Engineer: The target is intestinal fatty acid-binding protein: MAFDGAWKIDRNENYDKFMEKMGINVVKRKLAAHDNLKLIITQEGNKFTVKESSTFRNIEIVFELGVTFNYSLADGTELTGNWNLEGNKLVGKFQRVDNGKELNTVREIIGDEMVQTYVYEGVEAKRIFKKN

The starting antibody Fv, numbered sequentially along each chain, is: VH: QITLKESGPTLVKPTQTLTLTCTVSGFSVSNDAVHWIRQPPGKALEWLGVIFKYDIKLYNAAFMSRLTITKDNSKNQVVLTMNNMDPVDTATYYCARSTLIYLAQDYWGQGTLVTVSS VL: DIQMTQSPSSLSASVGDRVTITCKASQDIGKDLAWYQQKPGKAPKLLIYDASKRATGVPDRFSGSGYGTDFTFTISSLQPEDIATYFCQQVWDLPFTFGQGTKLEIK

This is the structural model for those sequences.
């Protein structure tokens, strides 16, 4: 499956501005800038298992395509939404529980990299992972 | 059960170095953050600094030149070192835990009063 | 440094009263505000974090609200065991400053 494997964060683009727009304090943004985020992704049909290992936490996330679930971001922001496949892109559409505002994200394989794009309130950021 | 306990001298002379040890139980200092906070008699609490996972340290700029926070993961201890103590540094010193998800201090030690006088 | 100003500095209320304490930040801190209870000779106890979330084991008579610069802490029905000093703290930017405290007494 295209997203299967062990992924390690390589670099971020505009992530500090994105986090600031999300209301994430300067301390959490400083910690996130030095985070060694790793994802282990396994897809079985419509079911994804994502093991997240970071400075902030180690968690396992299980979701099915099109099925709404709840997810807490590492900063404590609560989200509700789902993931779907749209062509070769894994598209996440989420809302913040606290204010109802949308957080949209896309995972895409480009070459040997997985690029995750985030959009919140007009601010776009990217997190780029390399397969390990 | 999460507990934190401060230990060290209760009387320090001016110009001396204060060393306090926070011994924790019920969580690992390798995973959760430990803050140092002080309260001068009759005054507001004053945040001094924090040590996080991977030895990441953040300090109150007002104390940064004389303050060091270190930890020993094998002993589950965090150490505060404060140089050049002055009578205005007389306070109850606390260590306290936070997670990395929220930075508010959810568990506190009982505190130790440190008096700085000749 | 971000200044945290509490009002009032002290107050007296009767058992069963609704008590309101406010905290004002000198700049926008989003939701990054906590409330603590401190009894004489004891360490502070966390009651509220993220402006409005109760810490584990905290009775539901304690609540918080606010965003940005103006925050409110409420005890819906004062109990005798609620006699204490209450502090706010911002955790938006370094150093994590506290308010000067509000001393609460029973009439």
């Amino acid at each position: 499956m295209a997203f299967d494997g062990a992924w390690k964060i390589d670099r971020n683009e505009n992530y500090d501005k994105f986090m600031e727009k999300m209301g994430i304090n300067v301390v959490k943004r400083k910690l996130a800038a030095h985070d060694n985020l790793k994802l282990i992704i396994t897809q079985e049909g419509n079911k994804f298992t994502v093991k997240e290992s970071s400075t902030f936490r180690n968690i396992e996330i299980v979701f099915e395509l099109g099925v709404t679930f709840n997810y807490s971001l590492a900063d404590g922001t609560e989200l509700t939404g789902n993931w779907n496949l749209e062509g070769n892109k894994l598209v996440g559409k989420f809302q913040r529980v606290d204010n109802g505002k949308e957080l949209n994200t896309v995972r895409e394989i480009i070459g040997d990299e997985m690029v995750q794009t985030y959009v919140y309130e007009g601010v776009e950021a990217k997190r780029i992972f390399k397969k390990n | 059960q999460i507990t934190l306990k401060e230990s060290g001298p209760t009387l320090v002379k001016p110009t001396q170095t204060l060393t306090l040890t926070c011994t924790v139980s019920g969580f690992s200092v390798s995973n959760d953050a430990v803050h140092w906070i002080r309260q001068p008699p009759g005054k507001a609490l004053e945040w001094l600094g924090v040590i996080f996972k991977y030895d990441i340290k953040l300090y109150n700029a007002a104390f940064m030149s004389r303050l060091t926070i270190t930890k020993d993961n094998s002993k589950n201890q965090v150490v505060l070192t404060m140089n050049n103590m002055d009578p205005v540094d007389t306070a109850t010193y606390y260590c306290a835990r936070s997670t990395l998800i929220y930075l508010a201090q959810d568990y506190w030690g009982q505190g130790t009063l440190v008096t700085v006088s000749s | 440094d971000i200044q945290m100003t509490q009002s009032p500095s002290s107050l007296s209320a009767s058992v069963g009263d609704r008590v309101t304490i406010t905290c004002k930040a000198s700049q926008d801190i989003g939701k990054d505000l906590a409330w603590y209870q401190q009894k004489p000779g004891k360490a502070p106890k966390l009651l509220i974090y993220d402006a409005s979330k109760r810490a584990t084991g905290v009775p539901d008579r304690f609540s918080g609200s606010g965003y940005g610069t103006d925050f409110t802490f409420t005890i819906s029905s004062l109990q005798p065991e609620d006699i204490a000093t209450y502090f706010c703290q911002q955790v938006w930017d370094l150093p994590f400053t506290f308010g000067q405290g509000t001393k609460l007494e029973i009439k």

Analyst: All structures and binding effects here are model predictions, not experimental measurements.

Engineer: Heavy K53 in CDR-H2 rests against target T55. What does K53Q do?

Analyst: It is predicted to be harmless, and the starting design remains the current lead. Glutamine hydrogen-bonds to the backbone of target T55, so a neutral polar side chain seems an adequate substitute.

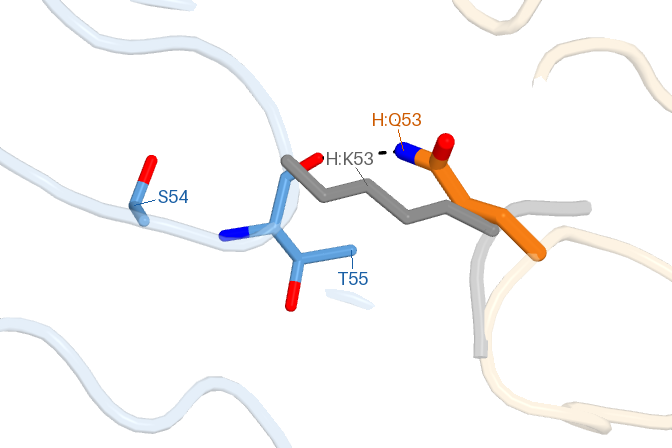
Heavy K53Q beside target S54 and T55, with the old side chain gray, the new one orange and target residues blue. Dashes in these pictures mark polar contacts in a single prediction; the text counts only contacts that most of the models share.

Engineer: Light D93 in CDR-L3 touches target V26. How does D93Y fare?

Analyst: Predicted binding is reduced, so aspartate stays. The variant has no reliably modelled pose, which leaves the cause uncertain.

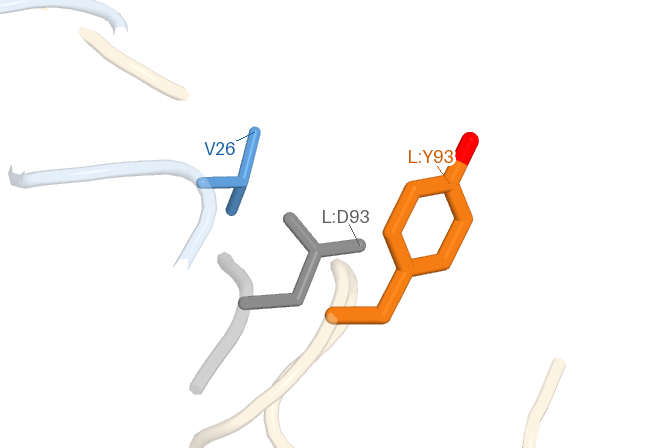
Light D93Y with target V26.

Engineer: Its neighbor, light L94, lies against target V27. What about L94T?

Analyst: Computed binding goes up, and this variant becomes the current lead. Threonine only grazes target V27, so added contact does not explain the gain. The position may prefer something smaller or more polar.

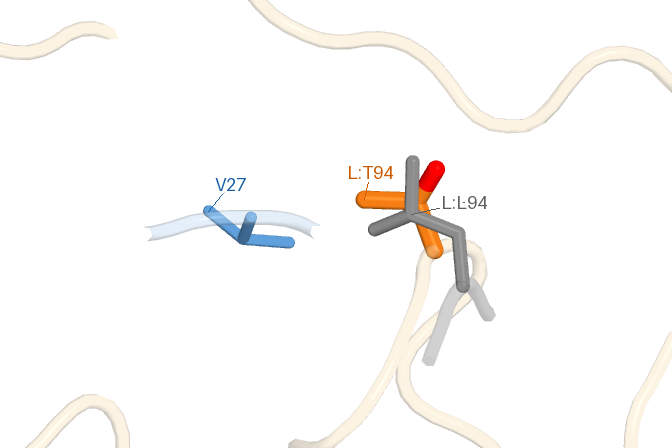
Light L94T with target V27.

Engineer: Light F96 also meets target V27. What happens with F96Y?

Analyst: It is predicted to be very harmful, and phenylalanine stays. No dependable pose emerges. Tyrosine adds only a hydroxyl, which may be costly to bury against a valine, but that is conjecture.

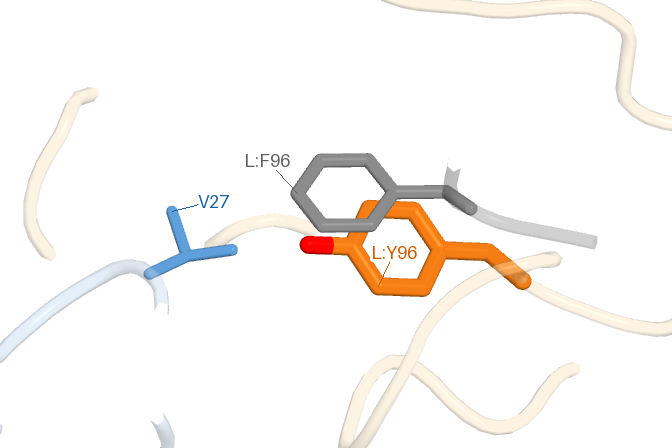
Light F96Y with target V27.

Engineer: Back at light D93, next to target V26, what does D93F give?

Analyst: Computed binding falls far below that of the current lead, again without a trustworthy pose. Both aromatic substitutions lose, suggesting that this position dislikes a bulky ring, needs its acid, or both.

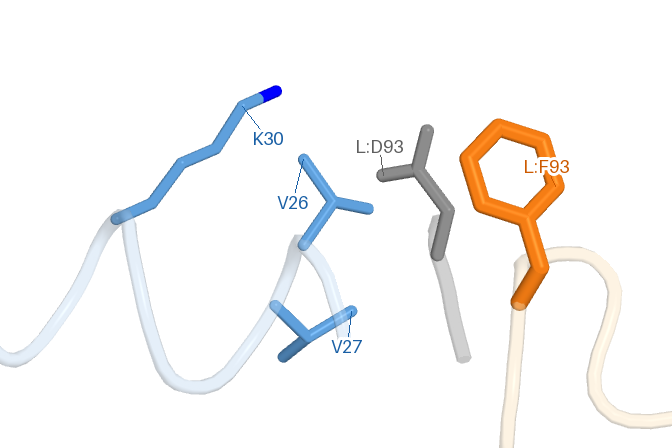
Light D93F with target V26, V27 and K30.

Engineer: Light W92 covers target G23, I24, N25 and V26, with a backbone-to-backbone hydrogen bond to V26. And W92Y?

Analyst: Predicted binding is essentially unchanged, so the current lead keeps tryptophan. Tyrosine retains the backbone bond and the packing against target N25 and V26, which may be enough. Contact with target G23 and I24 goes, and light K31 comes near the similarly charged target K28.

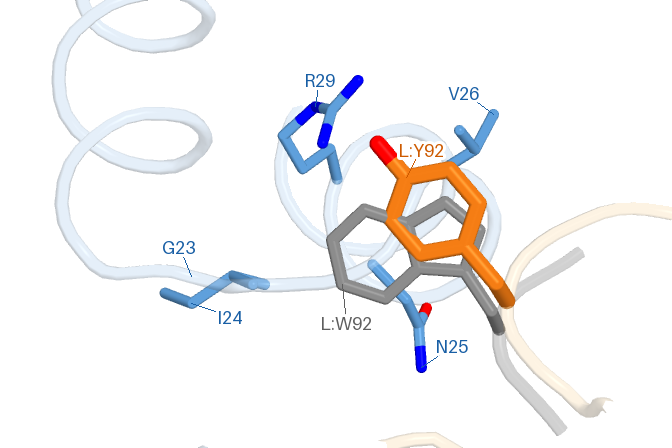
Light W92Y with target G23, I24, N25 and V26.

Engineer: Light D32 in CDR-L1 touches target N25 and hydrogen-bonds to it. How does D32S compare?

Analyst: It is inferior by the score and is dropped. Serine hardly reaches target N25, probably because it is too short, and no new contact compensates.

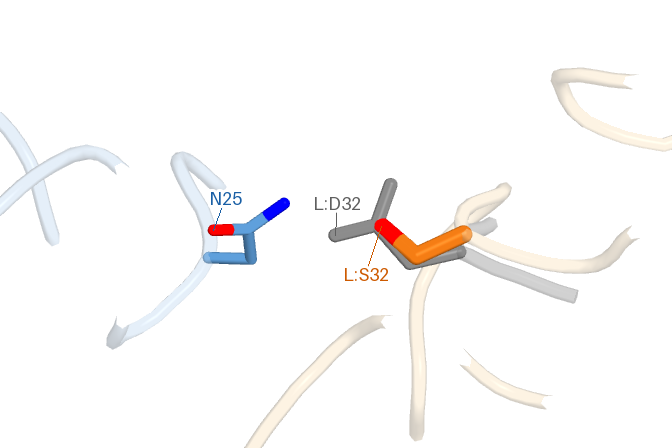
Light D32S with target N25.

Engineer: And light D32N, at that same contact with target N25?

Analyst: This one is predicted to be harmless, though the current lead stands. Asparagine only brushes target N25, and the pose shifts. Heavy F52 gains target K30, and heavy Y54 gains target L31 and H34. Meanwhile, heavy K53 loses a hydrogen bond to the target T55 backbone, and heavy L58 and L100 leave target V27 and F56, respectively. The gains may offset the losses.

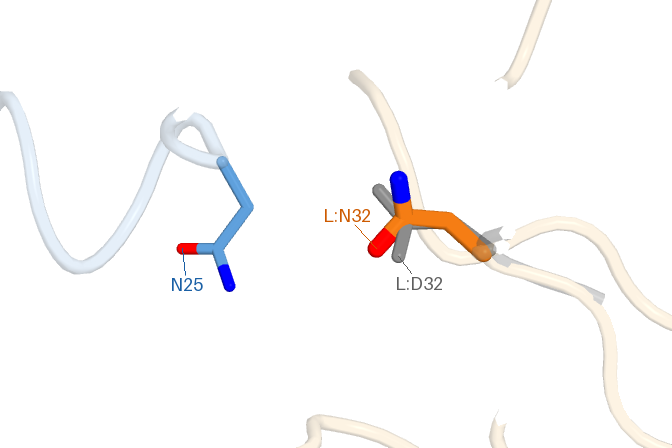
Light D32N with target N25, the old binder laid onto the new pose.

Engineer: Light T94 has only a glancing contact with target V27. What does T94W do?

Analyst: Computed binding goes down, so threonine stays. Tryptophan lies against target V26 and K30, heavy L58 also reaches that lysine, and heavy L100 trades target F56 for L31. Threonine outranks both leucine and tryptophan, so bulk here may interfere with how the other loops settle.

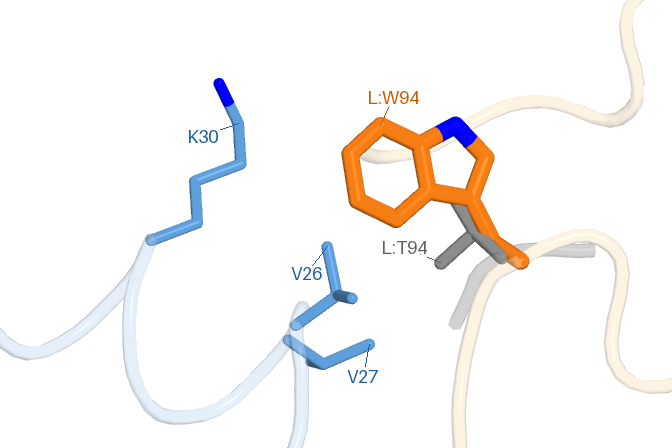
Light T94W with target V26, V27 and K30.

Engineer: What about light D32L, replacing the aspartate that hydrogen-bonds to target N25?

Analyst: It is predicted to be harmful and is not kept. Leucine touches target N25, but its side chain cannot hydrogen-bond. The pose moves: heavy Y54 and I56 gain target L31 and K30, respectively, and heavy L58 slides from target V27 to V26. Heavy L100 loses target F56, and heavy I101 loses its backbone bond to target K28. Similar size without polarity appears insufficient.

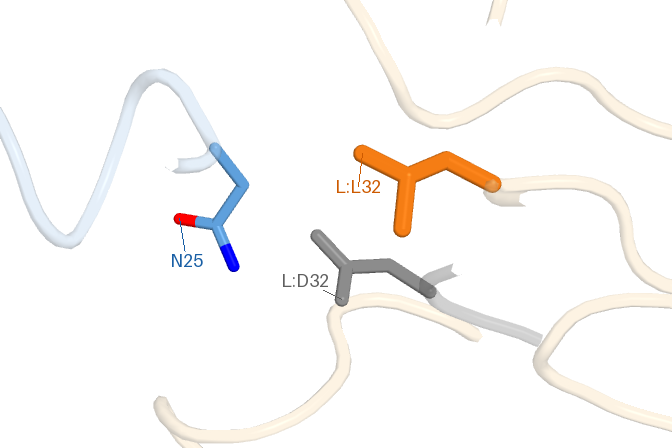
Light D32L with target N25.

Engineer: Heavy I101 in CDR-H3 bonds through its backbone to target K28. How does I101V fare?

Analyst: It is about level by the score, and the current lead keeps isoleucine. The hydrogen bond survives, plausibly because a backbone interaction is insensitive to a small trim of the side chain.

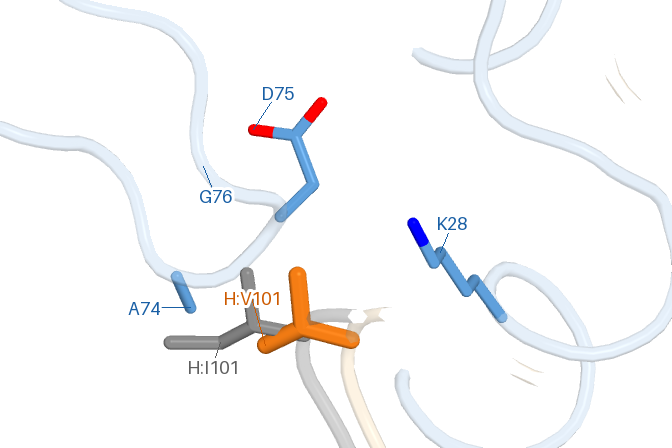
Heavy I101V with target K28, A74, D75 and G76.

Engineer: Light W92 spans target G23 through V26. What happens with W92H?

Analyst: Predicted binding is sharply reduced, so tryptophan stays. Histidine keeps the backbone bond to target V26 but packs only against G23. In the shifted pose, heavy Y54 reaches target H34 and swaps packing for a hydrogen bond at target T55, while heavy I56 meets target K30. Heavy K53 loses its bond to target T55, and heavy L100 leaves target F56. Since tyrosine is tolerated, a larger ring covering target N25 and V26 seems important.

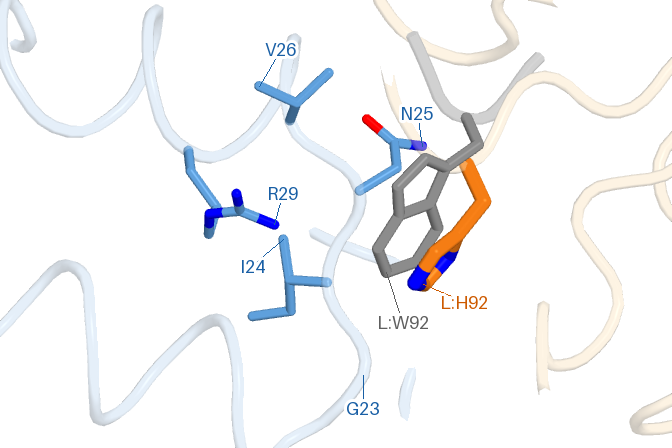
Light W92H with target G23, I24, N25 and V26.

Engineer: Heavy I56 in CDR-H2 contacts L31 on a target helix. What does I56Y give?

Analyst: Predicted binding is improved, and the substitution joins light L94T in the current lead. Tyrosine keeps target L31 and extends to H34, about a helical turn away. The longer aromatic side chain probably covers this surface more fully.

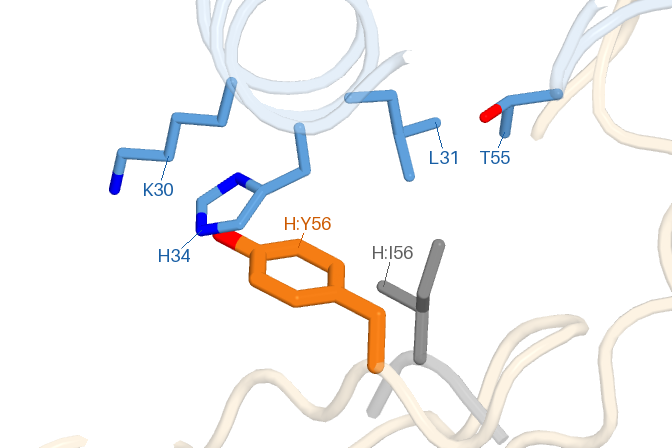
Heavy I56Y with target K30, L31, H34 and T55.

Engineer: Nearby, heavy F52 sits against target V27 and L31. And F52L?

Analyst: That variant is far inferior by the score and is set aside. Leucine holds only target V27, and light D32 loses its bond and packing with target N25. Heavy Y56 and L58 pick up target K30, while heavy L100 moves from target F56 to L31. The phenyl ring likely seats the helix by bridging its two hydrophobic residues.

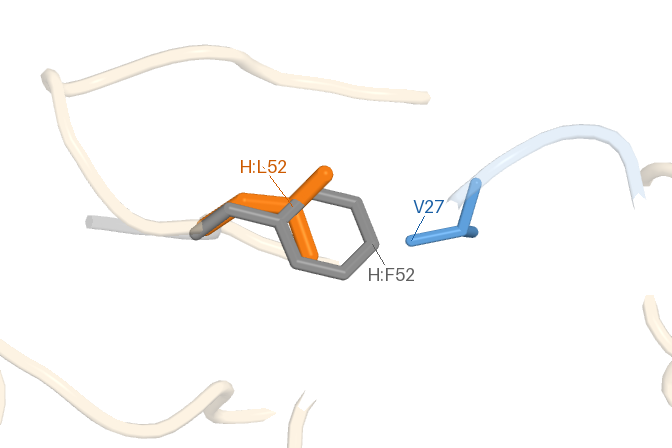
Heavy F52L with target V27, the old binder laid onto the new pose.

Engineer: Heavy L100 in CDR-H3 touches target loop residues T55 and F56. How does L100A compare?

Analyst: It is predicted to be helpful and enters the current lead. Alanine keeps both contacts, heavy I101 gains target F56, and heavy L103 gains target K28. Heavy K53 exchanges its hydrogen bond to the target T55 backbone for one to target N58. Less bulk may let the neighbors fit more closely.

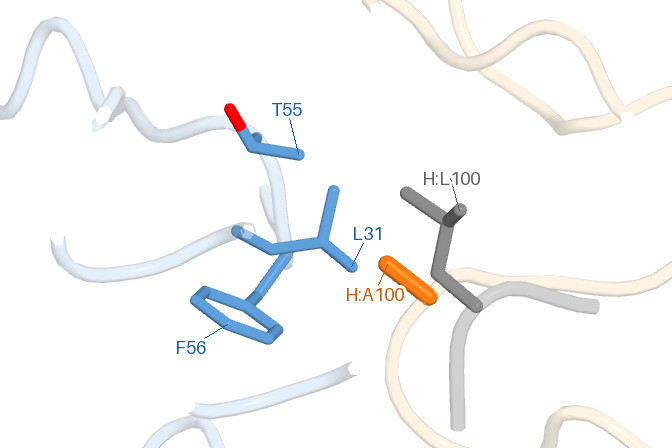
Heavy L100A with target L31, T55 and F56.

Engineer: Light D32 still hydrogen-bonds to target N25. What does D32K do?

Analyst: Computed binding goes down steeply, so aspartate remains. The contact with target N25 disappears, the new lysine sits near target K28, and heavy I101 loses target F56. Repulsion between positive charges could explain why this costs more than serine or leucine.

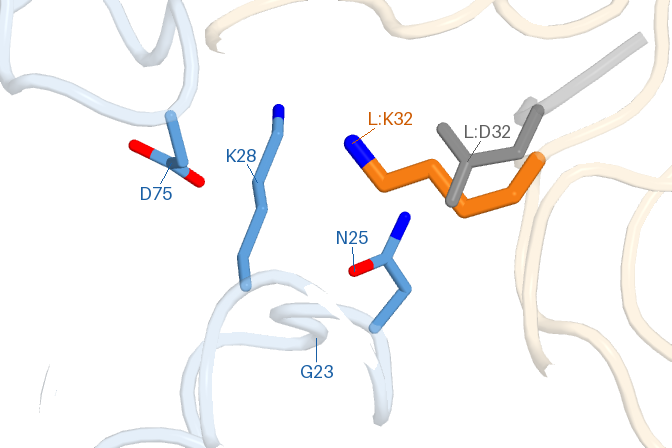
Light D32K with target G23, N25, K28 and D75.

Engineer: Heavy N31 in CDR-H1 just skims target N58. What about N31K?

Analyst: Predicted binding is about unchanged, and the current lead stands. Lysine finds no lasting contact with the target, suggesting that this peripheral position contributes little.

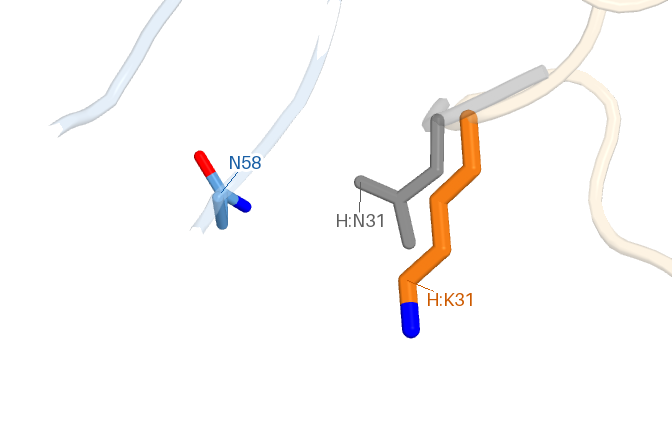
Heavy N31K with target N58.

Engineer: Which design is best overall?

Analyst: The one carrying light L94T, heavy I56Y and heavy L100A. Its predicted binding is greatly improved over the start, and its interface is modelled with confidence. Its sequence is: VH: QITLKESGPTLVKPTQTLTLTCTVSGFSVSNDAVHWIRQPPGKALEWLGVIFKYDYKLYNAAFMSRLTITKDNSKNQVVLTMNNMDPVDTATYYCARSTAIYLAQDYWGQGTLVTVSS VL: DIQMTQSPSSLSASVGDRVTITCKASQDIGKDLAWYQQKPGKAPKLLIYDASKRATGVPDRFSGSGYGTDFTFTISSLQPEDIATYFCQQVWDTPFTFGQGTKLEIK

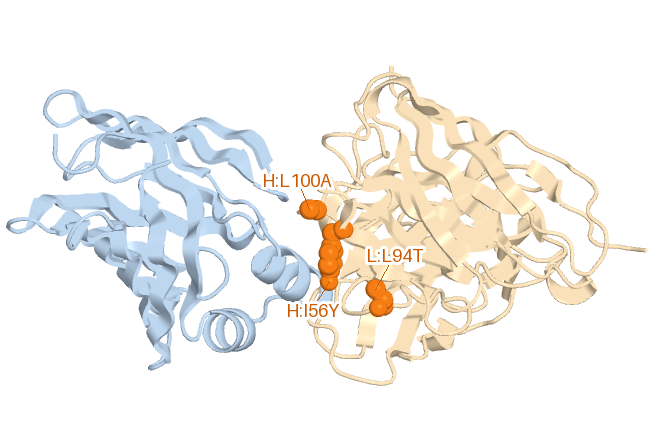
The whole final complex, with the target pale blue, the binder pale orange and side chains that differ from the start as orange spheres.

Engineer: What does this target want from a binder?

Analyst: The predictions favor aromatic cover on the target helix: heavy F52 across target V27 and L31, light F96 against target V27, and heavy Y56 along target K30, L31 and H34. Around target N25 and V26, they favor tryptophan or tyrosine at light 92, aspartate at light 93, and aspartate or asparagine at light 32. Small side chains do best at light 94 and heavy 100, while heavy 101 offers its backbone to target K28 as either isoleucine or valine.

They argue against aromatic bulk at light 93 or 94, tyrosine at light 96, histidine at light 92 and leucine at heavy 52. At light 32, they disfavor serine, leucine and especially lysine, whose positive charge lies near target K28.